User: The target is a bacterial gamma-butyrobetaine hydroxylase-like N-terminal domain-containing protein: MKSIMLFESELAIDWGANKTTTISYVRLRELCPCAMCSGETDALGNTYGGKKETPKKNLIITQYKGVGHYGLQFFFSDGHKDGIYTFELLKTL

The starting design is a 74-residue minibinder: GNSSSMRRIFRRHMSRSYRRLRRRLRSSELKRLADEAFDIIEDMYDNMPDDDFEELNRLVRLLNRVVRIFSALN

Modelled complex:
């Protein structure tokens, strides 16, 4: 990840080599990969647990932190911070 | 390369933020003041040194503040 900009309702990430990610905070929150949001999936493809919440439209990111050298943790204004977004995941968005 | 990409992304977001904000403002006074505020941001963007990522992020924070202020006044 070369750089990140946090706009009012979305972020932009520059990966280099003309590769960028632009995604709204609402969509990013909807895609949170943590077990509380997405649940756990077994080998048969069955998902257990998980609760999808509809984020408010005024959702923002108040801070972010690097996790290892492979991802970011985002801190959302609704108090949610449990998701670790890998750079591989972020590049797909 | 990379600085050019992030400058284009900023320009695109600035333009979109302006259009979205202006569309939802209720009074002609607020629309006029928003036009003036975005003209200032655009002038700062046009005159910033190339590859100055710190200044670009300052402009992002300023853009976010301007949108918040006008939204609260609306």
């Amino acid at each position: 990840m070369k750089s990140i900009m946090l706009f009012e309702s979305e972020l932009a990430i520059d990966w280099g080599a003309n590769k960028t990610t632009t995604i709204s905070y609402v969509r990013l929150r909807e895609l949170c990969p943590c077990a509380m949001c997405s649940g756990e999936t077994d080998a048969l493809g069955n998902t257990y647990g998980g609760k999808k919440e509809t984020p408010k439209k005024n959702l923002i990111i108040t801070q972010y932190k690097g996790v290892g050298h492979y991802g970011l943790q985002f801190f959302f204004s609704d108090g949610h911070k449990d998701g670790i977004y890998t750079f591989e995941l972020l590049k797909t968005l | 390369g990379n600085s050019s990409s992030m400058r284009r992304i900023f320009r695109r977001h600035m333009s979109r933020s302006y259009r979205r904000l202006r569309r939802r403002l209720r009074s002609s006074e607020l629309k006029r003041l928003a036009d003036e505020a975005f003209d200032i941001i655009e002038d700062m963007y046009d005159n910033m040194p190339d590859d100055d990522f710190e200044e670009l992020n300052r402009l992002v924070r300023l853009l976010n503040r301007v949108v918040r202020i006008f939204s609260a006044l609306n």

How does it sit?

Expert: Its first and third helices lie against the target's N-terminal strands and a neighbouring loop. Binder M6, I9, L56 and V60 gather around target M5, while binder I9, F10, H13, V60 and L63 surround target F7. Binder H13 and R16 make polar contacts with target E10, and binder N64 hydrogen-bonds to the target's backbone. All structures and binding changes here are computed, not measured.

User: Binder N2, in the N-terminal loop, rests against target K2. Is N2H something I'd regret ordering, binding-wise?

Expert: Not really; predicted binding is unchanged. Histidine leans on the same lysine, so the ring seems to add little.

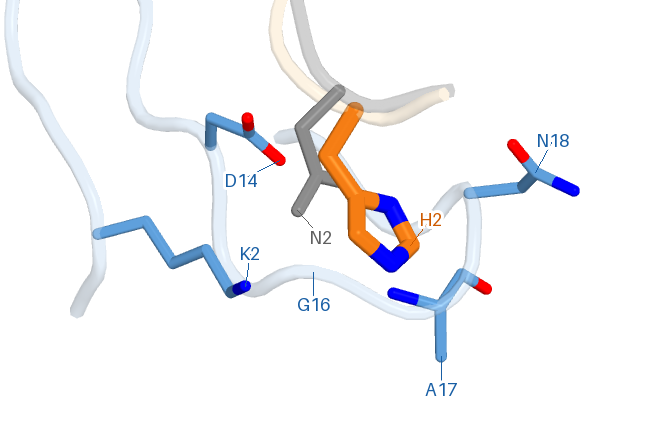
N2H near target K2 and D14, with the old side chain gray, the new one orange and target residues blue. Only one of the repeated predictions is pictured each time, with dashes for its possible hydrogen bonds; the text follows the consensus of the predictions, so the two can differ.

User: Would you expect N2D, putting an acid in place of that asparagine beside target K2, to destabilise the complex?

Expert: No, stability likely stays the same. The aspartate forms no salt bridge with the lysine, leaving it and only grazing target D14. That loop contact looks dispensable.

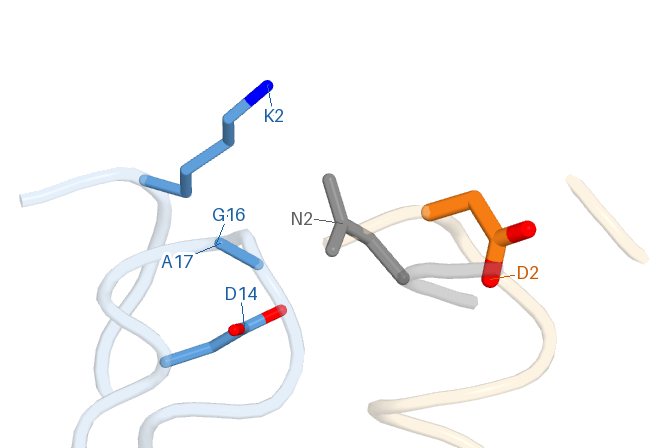
N2D with target K2 and D14.

User: Binder R16, in the first helix, forms a salt bridge with target E10. Would R16Q be preferred over the running best?

Expert: No; neither is predicted to bind better. Glutamine makes no lasting target contact, so the bridge is probably worth little, as is common for charge pairs that compete with water.

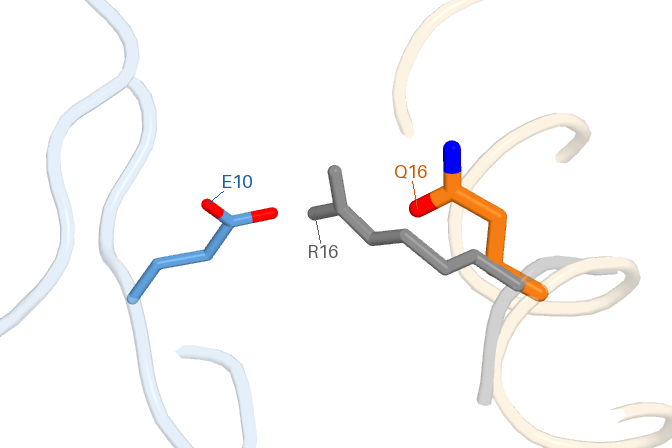
R16Q with target E10.

User: R20, further along that helix, has no stable contact with the target. Is R20F likely to strengthen binding?

Expert: No, it is probably neutral. The phenylalanine finds no partner either. Binder R68 gains a salt bridge with target E8, without evident benefit.

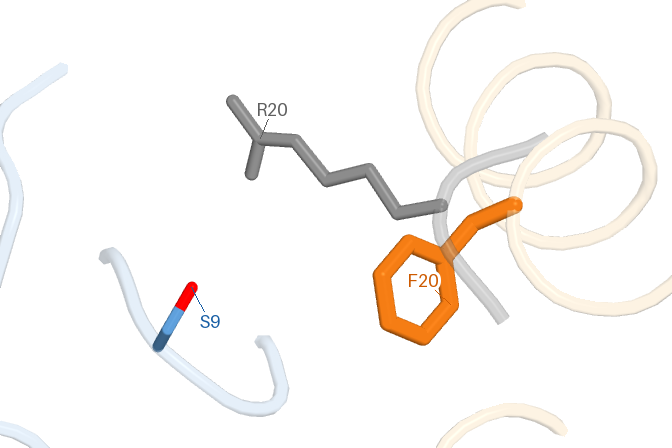
R20F with target S9.

User: R20E+R68Y changes that same free arginine and one in the third helix that brushes target E8. Gain, loss or no change?

Expert: No change is predicted. Neither new residue holds on to the target, though binder M6 picks up target A12. Neither arginine seems essential, and the starting design remains the running best.

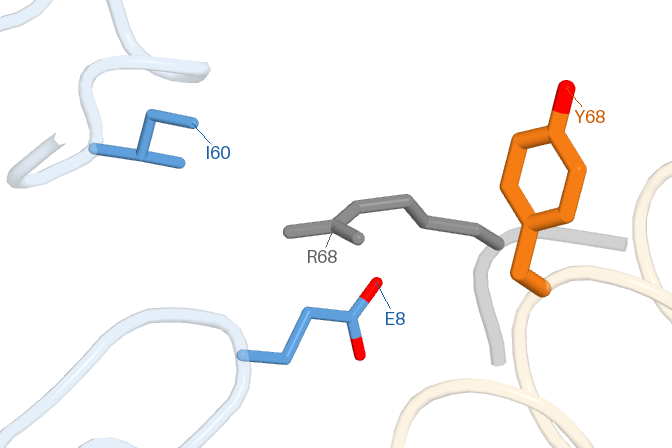
R68Y with target E8 and I60.

User: Binder N64, in the third helix, hydrogen-bonds to the backbone of target L6 and E8 and lies against target F7 and E8. Predict the consequence of N64H for target engagement.

Expert: Probably weaker engagement. The model cannot place this variant reliably, so there are no new contacts to read. Asparagine's compact amide can donate and accept hydrogen bonds at once, and a bulkier ring presumably cannot match that geometry against the backbone.

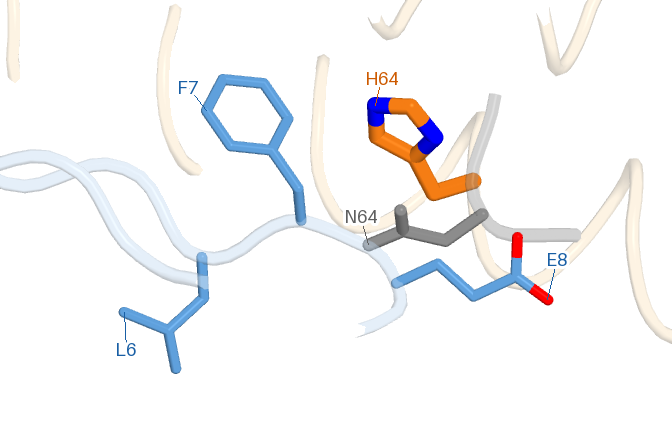
N64H with target L6, F7 and E8.

User: L56I+N64L replaces that backbone-bonding asparagine and a third-helix leucine touching target M5. Would I regret ordering it?

Expert: Probably; predicted binding gets much worse, again with no trustworthy pose. Leucine's side chain cannot hydrogen-bond, so it would leave the target's backbone groups unpaired. That fits the histidine result, although L56I may share the blame.

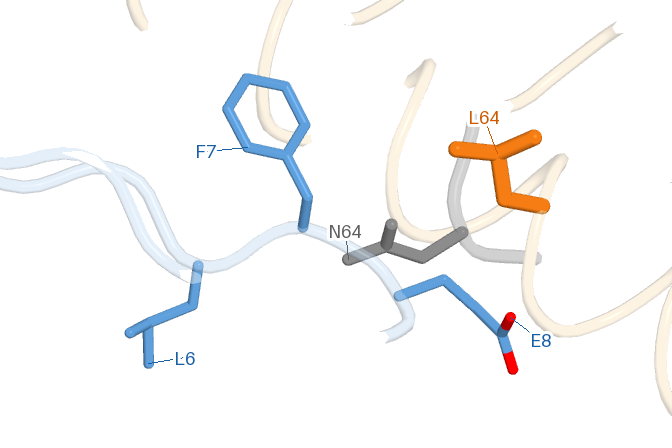
N64L, laid onto the earlier design's pose, with target L6, F7 and E8.

User: Binder H13, in the first helix, touches target F7 and hydrogen-bonds to target E10, while binder L56 meets target M5. Would you expect H13V+L56M to destabilise the complex?

Expert: No, the complex is likely stabilised, and this becomes the running best. V13 still touches target F7 and E10 without the hydrogen bond, M56 stays on target M5, and binder R68 settles against target E8 with a salt bridge. Valine may suit the aromatic ring, and flexible methionine may fit its neighbour more closely, but their contributions cannot be separated.

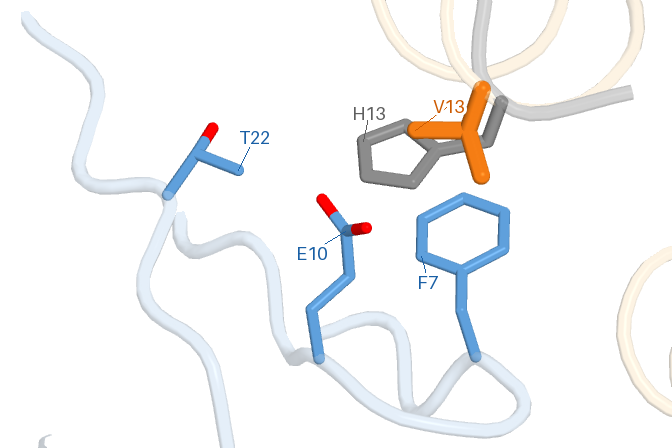
H13V with target F7, E10 and T22.

User: G1, at the binder's tip, makes no lasting target contact. Would G1L be preferred over the running best?

Expert: No; the two are expected to bind alike. Leucine also stays clear of the target, and a hydrophobic side chain presumably needs a surface to cover before it helps.

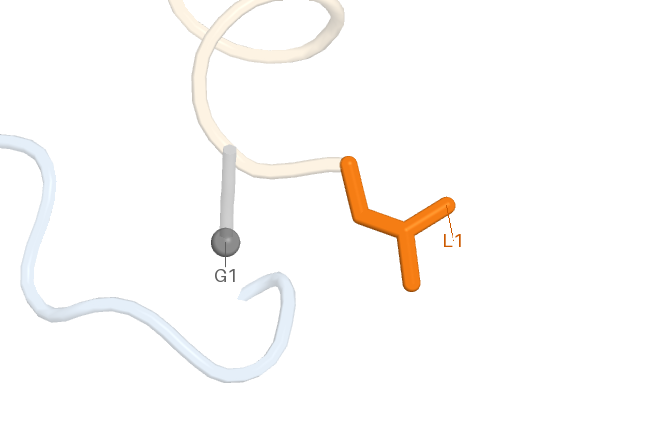
G1L, with the old binder laid onto the new pose and no target residue near enough to draw.

User: F53, in the third helix, has no consistent target contact either. Is F53T likely to strengthen binding?

Expert: No, it is probably neutral. The small threonine also fails to engage, which suggests that the ring was contributing little to binding.

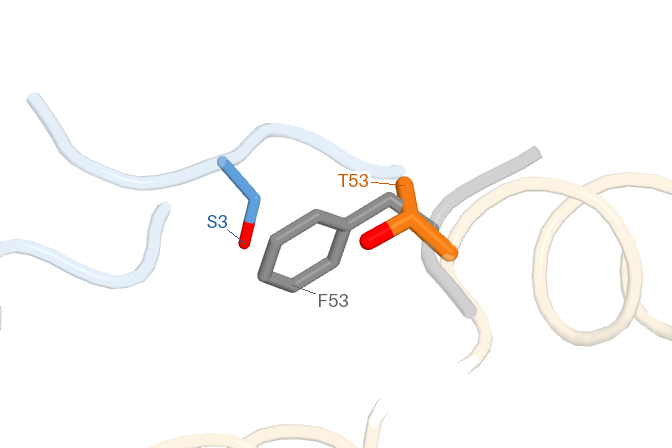
F53T with target S3.

User: F53Q+L63Q changes that phenylalanine and a third-helix leucine lying against target F7. Gain, loss or no change?

Expert: A predicted loss. Q53 reaches target S3, but Q63 only skims target F7. Other contacts shift: binder R20 and V67 gain target S9 and E8 respectively, while binder M6, I9 and R68 lose packing against target S3, A12 and E8. Poorer hydrophobic cover for the aromatic ring is a plausible cause, though neither mutation is isolated.

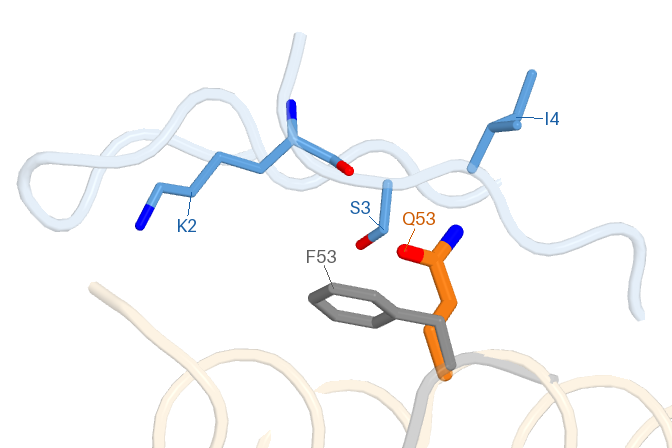
F53Q with target K2, S3 and I4.

User: With F53 still making no stable target contact in the running best, predict the consequence of F53M.

Expert: Probably stronger engagement, so it is carried forward. M53 lies against target S3 and M5. Binder N57 gains a hydrogen bond to the backbone of target I4, and binder M6 trades target S3 for A12. Methionine seems to combine the reach threonine lacks, the flexibility phenylalanine lacks and a nonpolar tip better suited to target M5 than glutamine's.

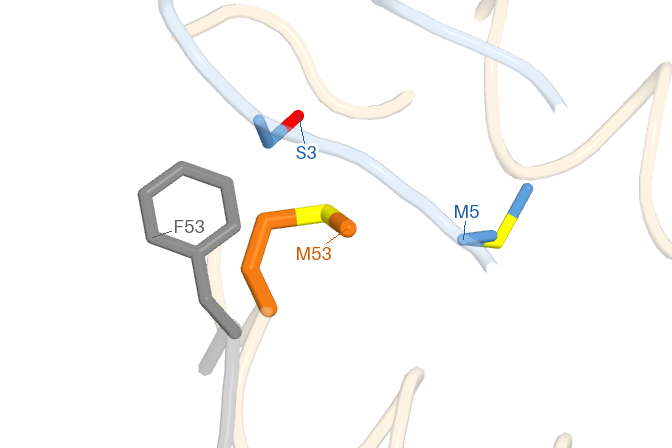
F53M with target S3 and M5.

User: Binder G1 now grazes target D14, and binder V13 sits on target F7. Is G1N+V13I an order I'd regret?

Expert: Probably; predicted binding worsens, so both are dropped. N1 just brushes target N18. I13 touches target F7 and E10, while binder I9 loses target F7. The larger side chain may displace its neighbour, but this pair cannot show which mutation is costly.

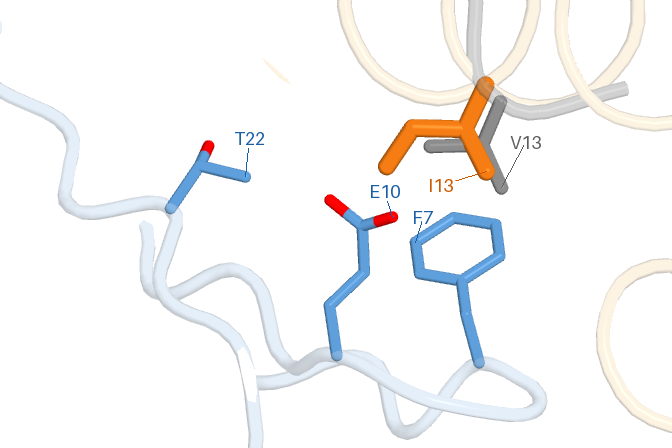
V13I with target F7, E10 and T22.

User: Binder S5, near the start of the first helix, lightly touches target N18 and T20. Would you expect S5P to destabilise the complex?

Expert: No, the complex is likely stabilised, and S5P joins the running best. The proline rests firmly on target T20. Its ring offers nonpolar surface, and although proline disrupts the middle of a helix, it is often comfortable in the first turn and may steady this one.

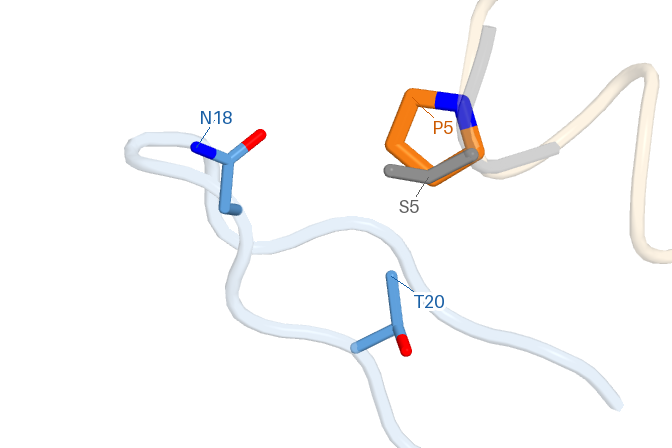
S5P with target N18 and T20.

User: D43, in the binder's second helix, makes no regular target contact. Would D43R be preferred over the running best?

Expert: No; neither comes out ahead in predicted binding. Arginine stays away from the target too, so the reversed charge probably has nothing to act on.

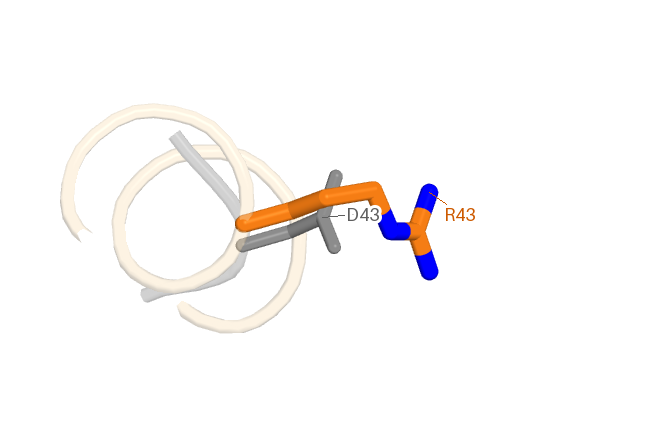
D43R, with no target residue near enough to draw.

User: Back to binder L63, against target F7. Is L63M likely to strengthen binding?

Expert: No, it is probably neutral. Methionine keeps the contact. Taken with the glutamine-containing design, this suggests that nonpolar cover matters more here than exact shape.

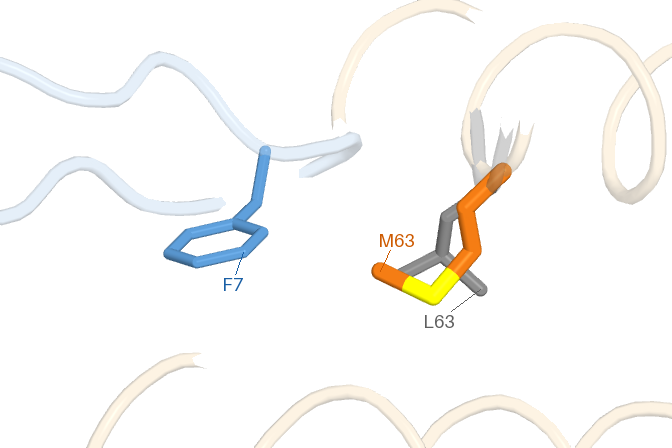
L63M with target F7.

User: S15R+I40E alters the first and second helices at positions with no lasting target contact. Gain, loss or no change?

Expert: No change is expected. Neither new charge finds a target partner, so these positions appear to lie outside the interface.

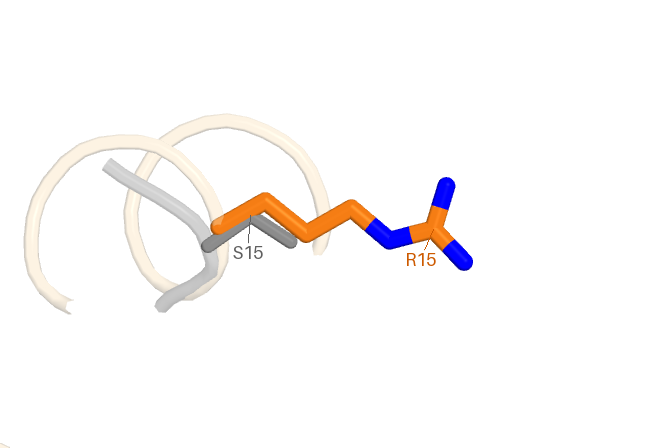
S15R, with no target residue near enough to draw.

User: Binder V13 still sits on target F7. Predict the consequence of V13I alone.

Expert: Probably no change in engagement. Isoleucine again adds target E10 while binder I9 loses target F7, perhaps an even trade. That loss therefore does not by itself explain the earlier setback with G1N+V13I. G1N or the combination may be responsible, though the binder has since gained P5.

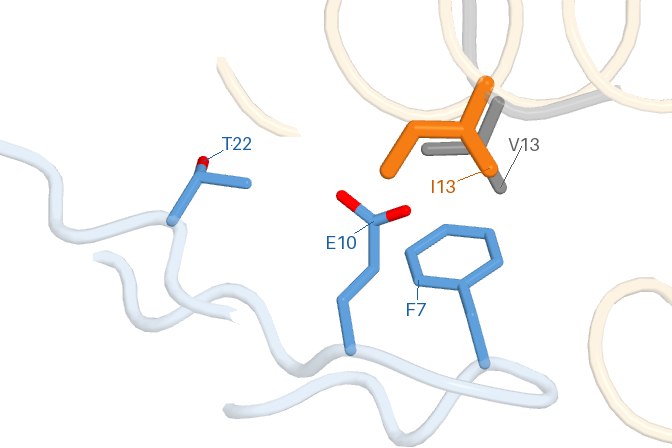
V13I with target F7, E10 and T22.

User: V13I+V67I changes that valine on target F7 and another, in the third helix, that grazes target E8. Would I regret ordering it?

Expert: Not really; predicted binding holds level, and neither mutation is kept. The same trade occurs around target F7, and I67 now leans on target E8. Extra hydrocarbon against a charged loop residue apparently buys little.

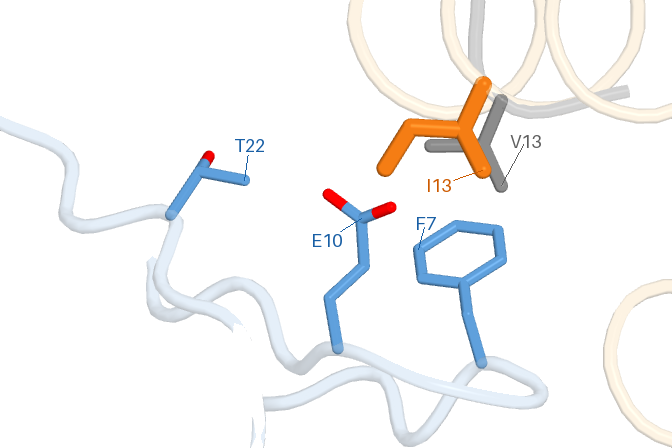
V13I, from the V13I+V67I design, with target F7, E10 and T22.

User: Which design is best overall?

Expert: The one carrying S5P+H13V+F53M+L56M: GNSSPMRRIFRRVMSRSYRRLRRRLRSSELKRLADEAFDIIEDMYDNMPDDDMEEMNRLVRLLNRVVRIFSALN

It is predicted to bind far better than the starting design, and its interface is modelled with confidence.

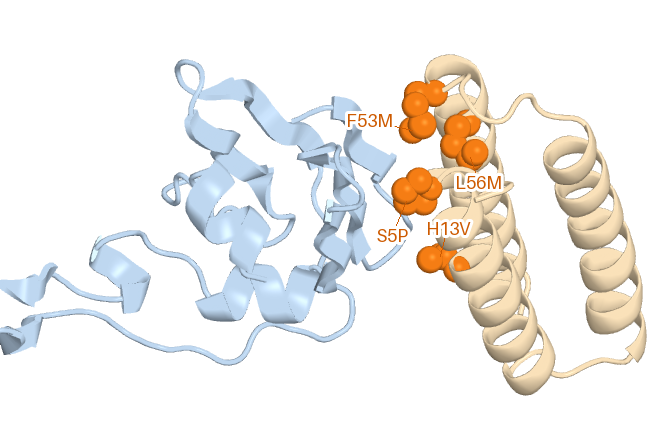
The final complex, with the target pale blue, the binder pale orange and side chains that differ from the start as orange spheres.

User: What does this target want from a binder?

Expert: The predictions favor nonpolar cover over target M5 and F7. Binder I9, F10 and V60 touch both, methionines at 6, 53 and 56 surround target M5, and binder V13 and L63 flank target F7. Position 53 does best with a long, flexible, nonpolar side chain. Position 13 accepts valine or isoleucine, and 63 leucine or methionine. Proline at binder position 5 extends the packing to target T20.

They also favor keeping binder N64, whose amide pairs with the backbone of target L6 and E8. Binder N57 adds a backbone bond at target I4, though it is untested by mutation, as are M6, I9, F10 and V60.

Avoid replacing binder N64, and be wary of a polar residue at 63 or of combining G1N with V13I. Salt bridges to target E8 and E10 appear secondary, and changing charges away from the interface brings no predicted gain.